Side-chain requirements of a minibinder against cytidine deaminase

A binder for this site on cytidine deaminase from Pseudomonadota faces a mixed chemical problem. Much of the surface is made of loops, in which aromatic rings and prolines lie among charged side chains and backbone groups. Covering the nonpolar parts is generally favourable, but any polar group buried along with them needs a partner to replace the water it loses.

The target sequence is: MSLFDDAIKVRENAYAPYSNFNVGAAVKTKDGTVYVGCNVENVAYPEGTCAEAGAIAAMCAAGEREIVEVAVVADSPTPVTPCGGCRQKLSEFADPDAPIKMYNLNGDVLEMKARDLLPGVFTTDHMSNT

The starting design, a helical minibinder of 93 residues, is: SKEEERLERKAQRLIDLLEYMLDVVEEKAPGQSYLMAQIRYLLNVVEFYKDKLSPSPETIREFKEGVFDIYEDILFFGIEVDEERVEDVLNNV

Computed backbone of the complex, before any changes:
């Protein structure tokens, strides 16, 4: 089962009644173990968590700290781009050379390295949308 | 009460701003599905509080913070928006 397949599967469990936008995330640690998470929205707005945060929480609960690969998936016409907060969360734990693979449901992928998640890299090349 | 009415008016101003921001992103960056979803999430939460749970000063502050985070993402993605309008609402809510 690929990391994409893990992210797709966990996305089915998302709790997103307010946005109706279901996101799945899978992170692979250095020892090859995969941890998954999906977005969990909350009516108390500060209490909502993104899919990546869920995967990281599961990883940390198991005692792991080092991400070597990430897959994120959502239903969008082009590959999903994480928000600033989610990019920051991944950057805390991901090896700088770790591939970050952003998918839509059709398997179209945008891949970049974790070192390139910083704000300036996403603004011009990937966000020309109108 | 007067306080409840004031808080509901503040919630409505945030709703109007979120609707404006959603319209801007839909027009100028329709591929930004995740950003639009973030706007819809907060919009629906604020509407739920206004209609069902009654906002408090604390929830208004939390909503303002969410709107500010969305605004920062709009700017980060280079999406042109009426910044004076956004900042006026945030400073006066």
């Amino acid at each position: 089962m690929s990391l994409f397949d893990d992210a797709i599967k966990v996305r089915e469990n998302a709790y997103a009644p307010y946005s109706n936008f279901n996101v799945g995330a899978a992170v692979k640690t250095k020892d090859g173990t995969v941890y998954v998470g999906c977005n969990v929205e909350n009516v108390a707005y500060p209490e909502g968590t993104c899919a990546e945060a869920g995967a990281i929480a599961a990883m940390c609960a198991a005692g792991e700290r080092e991400i070597v690969e990430v897959a994120v998936v959502a239903d969008s016409p082009t590959p999903v781009t994480p928000c600033g907060g989610c990019r920051q969360k991944l950057s805390e734990f991901a090896d700088p050379d770790a591939p970050i693979k952003m998918y839509n449901l059709n398997g179209d992928v945008l891949e970049m390295k974790a070192r390139d998640l910083l704000p300036g890299v996403f603004t011009t090349d990937h966000m020309s949308n109108t | 009460s007067k306080e409840e009415e004031r808080l509901e008016r503040k919630a409505q101003r945030l709703i109007d701003l979120l609707e404006y921001m959603l319209d801007v992103v839909e027009e100028k960056a329709p591929g930004q599905s995740y950003l639009m979803a973030q706007i819809r999430y907060l919009l629906n939460v604020v509407e739920f509080y206004k209609d069902k749970l009654s906002p408090s000063p604390e929830t208004i502050r939390e909503f303002k913070e969410g709107v500010f985070d969305i605004y920062e993402d709009i700017l980060f993605f280079g999406i042109e928006v009426d910044e004076e309008r956004v900042e006026d609402v945030l400073n006066n809510v």

All structures and outcomes here are computed rather than measured, with the effect of each substitution inferred from a modelled interface. Each mutant is built on and compared with the best design so far, called the working design.

The substitution Y41T, in helix 2 of the binder, makes predicted binding far weaker. Binder Tyr41 lies against target Tyr18, Glu41 and Tyr45 and hydrogen-bonds to the backbone of Asn42. Threonine keeps a hydroxyl but probably lacks the reach and surface to do either job. The mutant cannot be placed reliably on the target, so its own contacts are unknown.

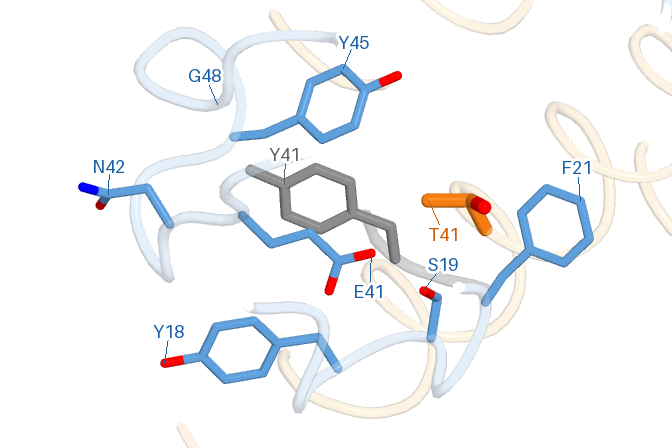
Y41T near target Tyr18, Glu41, Asn42 and Tyr45, with the old side chain in gray, the new one in orange and target residues in blue. The close-ups each come from a single predicted structure, whose polar contacts are dashed; the discussion ignores those that don't recur across predictions.

Together, E62R and F76L in helix 3 are expected to reduce affinity. Binder Arg62 keeps the glutamate's contact with target Pro46, reaches Tyr45 and forms a salt bridge with Glu47. Binder Leu76 touches target Pro119 but gives up Arg87 and Phe122, which the phenylalanine also covered. Losing the ring may outweigh both the salt bridge and new hydrogen bonds elsewhere, although the two effects cannot be separated.

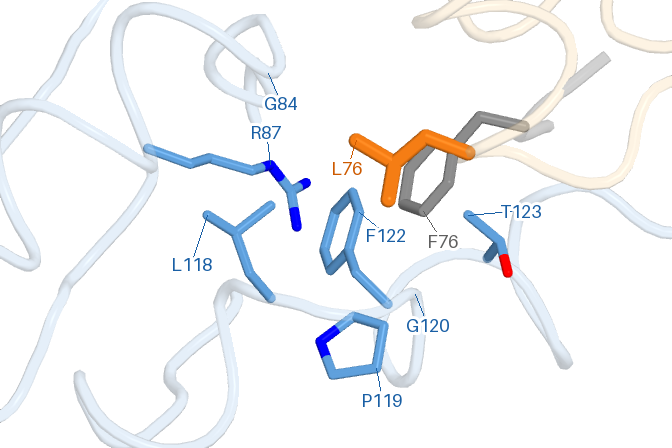
F76L beside target Arg87, Pro119 and Phe122.

The helix 2 mutant carrying L42A and L53S is predicted to bind worse. Binder Ala42 still meets target Tyr45, as the leucine did, while position 53 loses a marginal contact with target Val43. Both substitutions remove hydrophobic bulk, which could matter to the interface or to the binder's own fold.

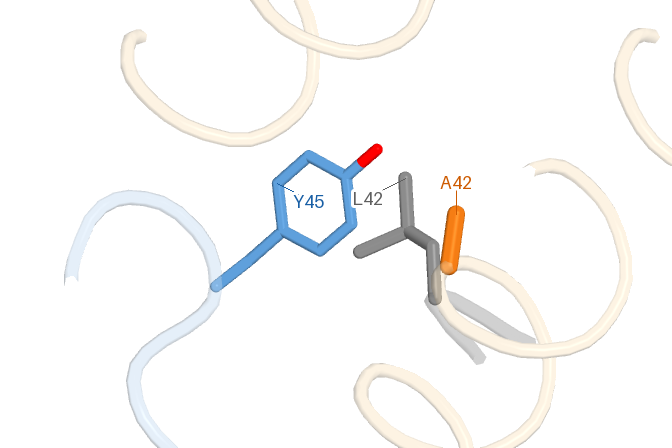
L42A beside target Tyr45.

A37Q, also in helix 2, brings a predicted loss. Alanine and glutamine both rest on target Phe21, and the backbone of binder Gly31 gains a hydrogen bond to target Thr78, so the contacts do not explain the result. A small nonpolar group may simply suit the ring better than a flexible amide.

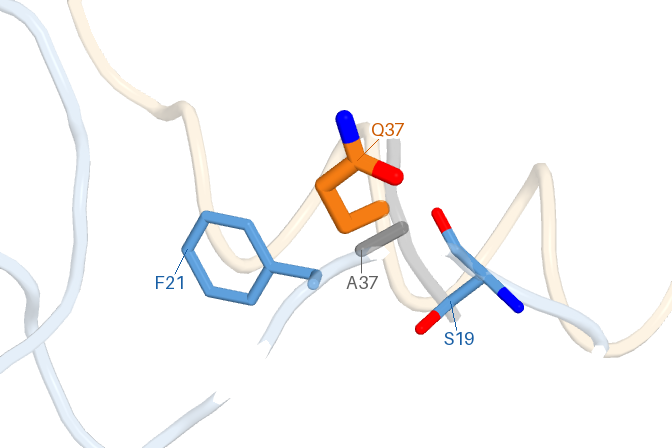
A37Q near target Ser19 and Phe21.

With S33E and Y34K in helix 2, predicted binding is weaker. Binder Glu33 keeps the serine's contact with target Phe21 and extends to Ser76 and Pro77. Binder Tyr34 covered target Phe21, Thr81, Pro82 and Cys83, whereas the lysine meets Phe21, Val80 and Pro82 and pairs with Glu52. This salt bridge apparently does not repay the combined cost of removing the ring and placing a carboxylate at position 33.

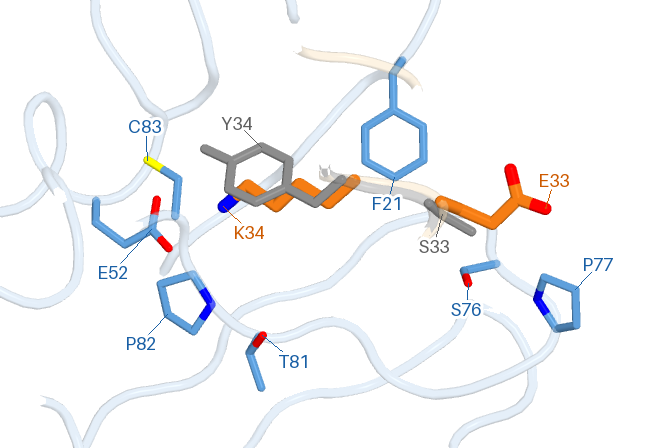
Y34K and S33E among target Phe21, Glu52, Ser76, Pro77 and Pro82.

Combining Y41I with L42K is predicted to be severely damaging. Both original residues lie against target Tyr45, and without them no dependable bound arrangement emerges. Isoleucine cannot supply the tyrosine's hydrogen bond, and lysine puts a charge at a nonpolar contact. The result agrees with an important role for binder Tyr41, though either substitution could contribute.

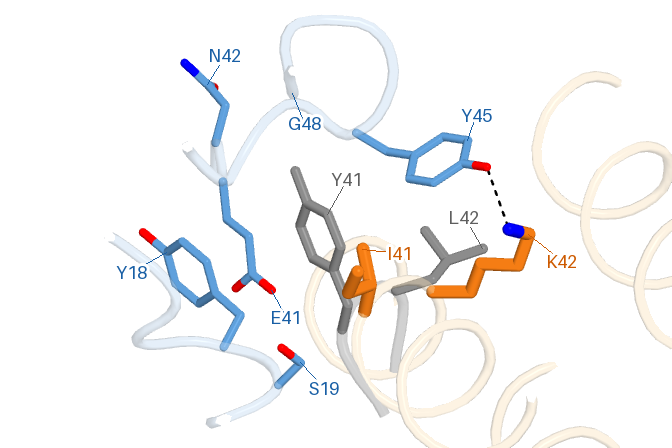
Y41I and L42K near target Tyr18, Asn42 and Tyr45.

Y34R is expected to enhance affinity, and this mutant becomes the working design. The arginine keeps the contact with target Phe21, exchanges packing against Thr81, Pro82 and Cys83 for Val23 and Val80, and forms a salt bridge with Glu52. The backbone hydrogen bond from binder Gly31 to target Thr78 also appears. Arginine plausibly suits this spot because its aliphatic stem can lie along nonpolar residues while its guanidinium group reaches the carboxylate.

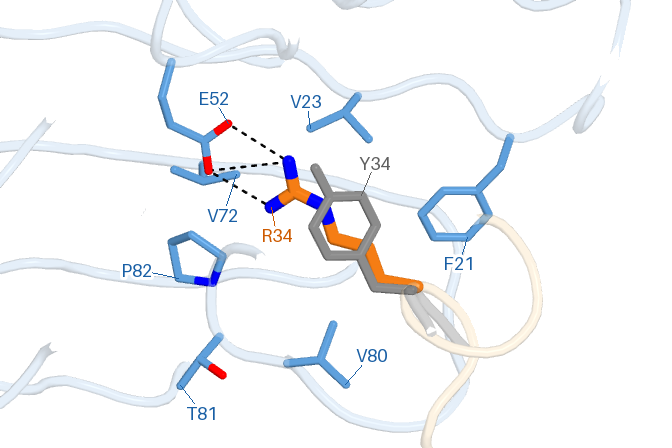
Y34R among target Phe21, Val23, Glu52 and Val80.

R40N and L42A, in helix 2, produce a large predicted loss. Position 40 only grazes target Tyr18 with either residue, and position 42 stays against target Tyr45, which binder Phe63 now also touches. These contacts offer little explanation, though thinner hydrophobic cover from alanine is again a possibility.

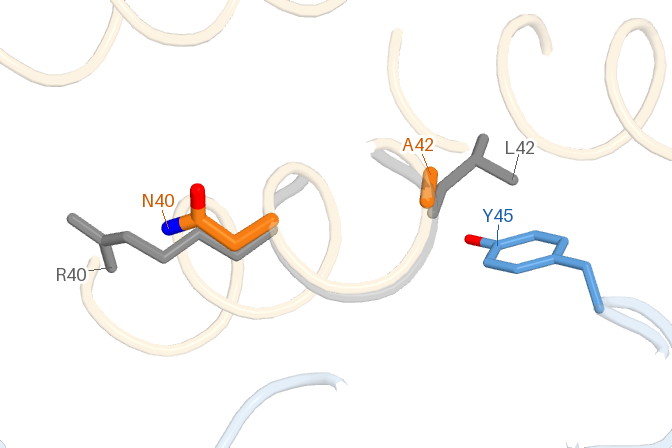
L42A and R40N, shown with target Tyr45.

The mutant with R34E and F76E is predicted to bind worse. Binder Glu34 still touches target Phe21, but it replaces the salt bridge to Glu52 with a close approach of like charges. Binder Glu76 trades packing against target Arg87 and Pro119 for a salt bridge with Arg87. Repulsion at position 34 is a likely cost, and the missing ring at 76 may be another.

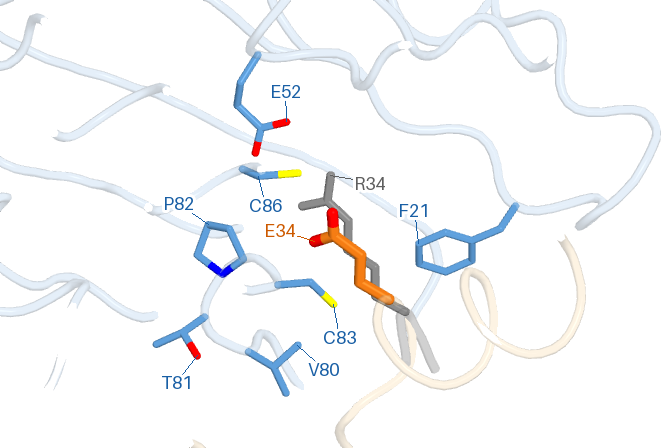
R34E near target Phe21, Glu52 and Pro82.

When R34K is paired with F77Y in helix 3, predicted binding becomes much weaker. Binder Lys34 retains the salt bridge to target Glu52 but loses Val23. Binder Tyr77 settles against target Thr81, which the phenylalanine only brushed, and hydrogen-bonds to the backbone of Pro82. Neither substitution is isolated, but both Lys34 mutants suggest that pairing with Glu52 does not guarantee a gain, and that arginine's length and shape may also count.

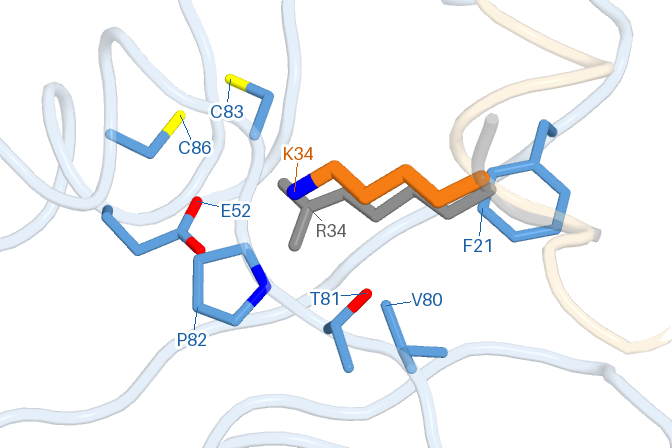
R34K near target Phe21, Glu52 and Val80.

G66M and F76Y, both in helix 3, are expected to reduce affinity sharply. Binder Met66 lies against target Tyr45, which glycine scarcely reached. Binder Tyr76 keeps target Arg87 and Pro119 and adds packing and a backbone hydrogen bond at Leu117. In helix 2, however, binder Asn44 loses its hydrogen bond to target Tyr18, and binder Val45 and Phe48 part from target Val43. Added bulk on one helix may be displacing the other.

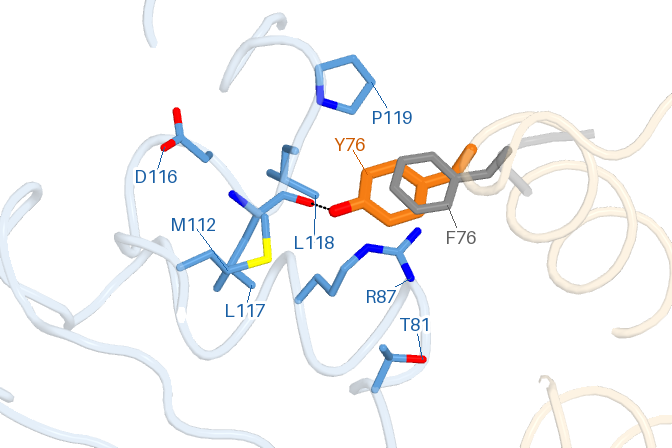
F76Y beside target Arg87, Leu117 and Pro119.

G66D with F76I gives a large predicted loss. Binder Asp66 meets target Tyr45, while Ile76 gives up target Arg87 and Pro119 and only skims Gly84 and Leu118. The same helix 2 contacts disappear as in the preceding mutant. This repetition suggests that position 66 has little room for a side chain, although position 76 changes in both cases.

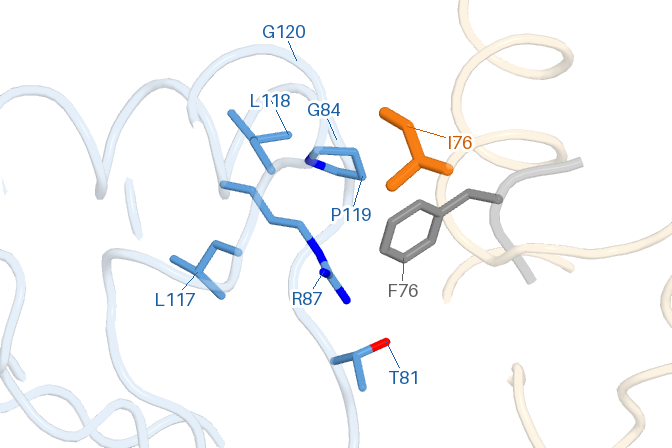
F76I near target Gly84, Arg87, Leu118 and Pro119.

The pair G31N and A37T is predicted to be highly damaging. In the working design, binder Gly31 sits in a loop and bonds through its backbone to target Thr78, while binder Ala37 rests on target Phe21. The mutant yields no trustworthy model of the complex. A branched threonine may crowd Phe21, in keeping with A37Q, but a change in the loop is also possible.

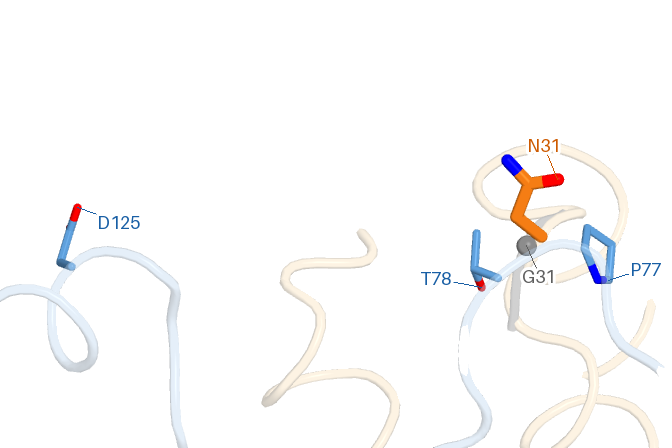
G31N near target Pro77, Thr78 and Asp125.

Y49H in helix 2 and F76W in helix 3 together make predicted binding stronger, and both join Y34R in the working design. Where binder Tyr49 leaned on target Val43, histidine hydrogen-bonds to that residue's backbone. Binder Trp76 stays against target Arg87 but no longer touches Pro119. The gain could come from the new hydrogen bond, from the broad indole ring, which generally associates well with arginine, or from both.

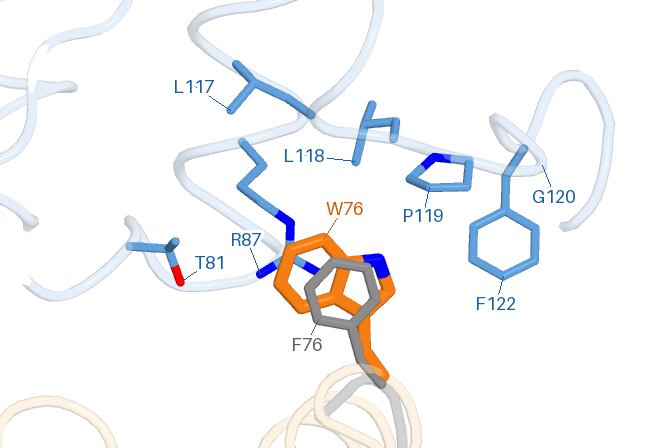
F76W near target Thr81, Arg87 and Pro119.

G31E and F48V are jointly predicted to be advantageous, and both are carried forward. Binder Glu31 preserves the backbone hydrogen bond to target Thr78, which therefore does not require glycine. In helix 2, Val48 touches target Val43 as the phenylalanine did. Elsewhere, binder Asn44 gains packing against target Tyr18, and binder Ser33 loses a hydrogen bond to target Ser76. The contacts give no clear cause, though the smaller valine might let the helix sit closer.

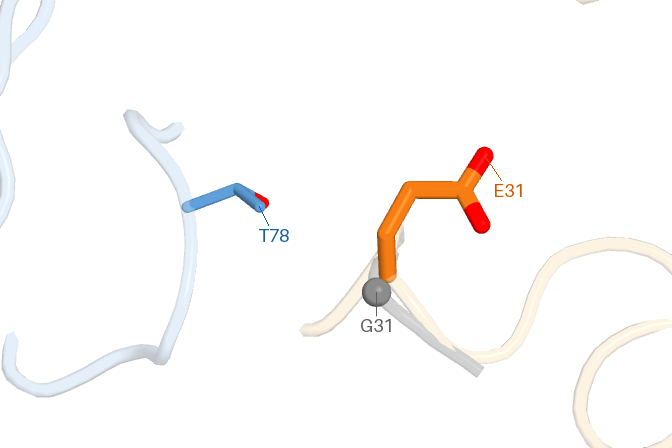
G31E beside target Thr78.

S33T with L42A leads to a predicted loss, leaving the working design unchanged. Binder Thr33 keeps the serine's contact with target Phe21 and adds packing and a hydrogen bond at Ser76, while binder Ala42 remains against target Tyr45. Every mutant containing L42A fares worse, which points to a need for leucine's bulk, although that substitution is never tested alone.

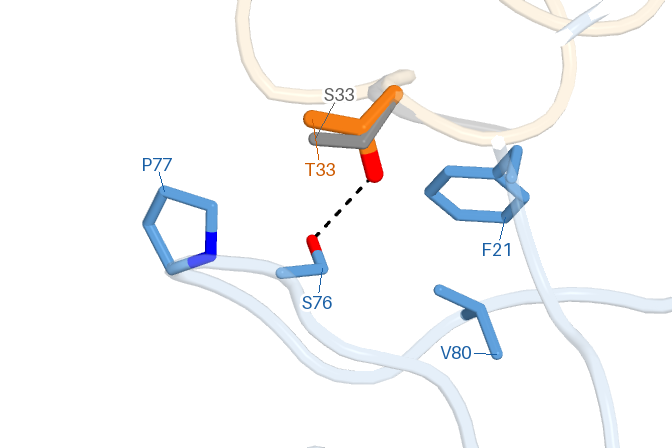
S33T near target Phe21, Ser76 and Pro77.

The best design overall carries G31E, Y34R, F48V, Y49H and F76W. Its interface is modelled with confidence, and it is predicted to bind far better than the starting design.

Its sequence is: SKEEERLERKAQRLIDLLEYMLDVVEEKAPEQSRLMAQIRYLLNVVEVHKDKLSPSPETIREFKEGVFDIYEDILWFGIEVDEERVEDVLNNV

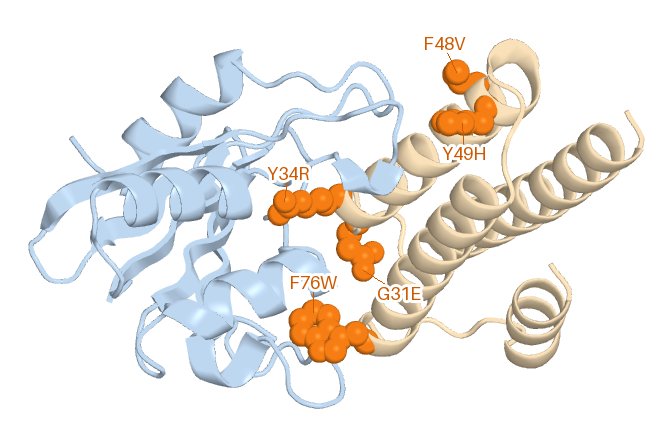
The whole final complex, with the target in pale blue, the binder in pale orange and the side chains that differ from the start as orange spheres.

The predictions favour an interface carried mainly by binder helix 2. The clearest preferences are for Tyr41, which combines aromatic packing with a hydrogen bond to the target backbone, and Arg34, which passes nonpolar residues to reach target Glu52. A small Ala37 is preferred against target Phe21. Paired substitutions give less direct support to leucine at 42 against target Tyr45, and to a compact valine at 48 and a hydrogen-bonding histidine at 49 beside target Val43. In helix 3 they support a large aromatic residue at 76, which in the final model lies against target Arg87 and Met112, while binder Asp73 forms a salt bridge with that arginine.

The same predictions argue against replacing Tyr41 with a short branched residue and against enlarging Ala37. More tentatively, they disfavour trimming Leu42, an acid at 34, a non-aromatic residue at 76 and added bulk at Gly66. Several mutants gain hydrogen bonds or salt bridges and are still predicted to bind worse, so a new contact is best judged alongside what it costs the rest of the interface.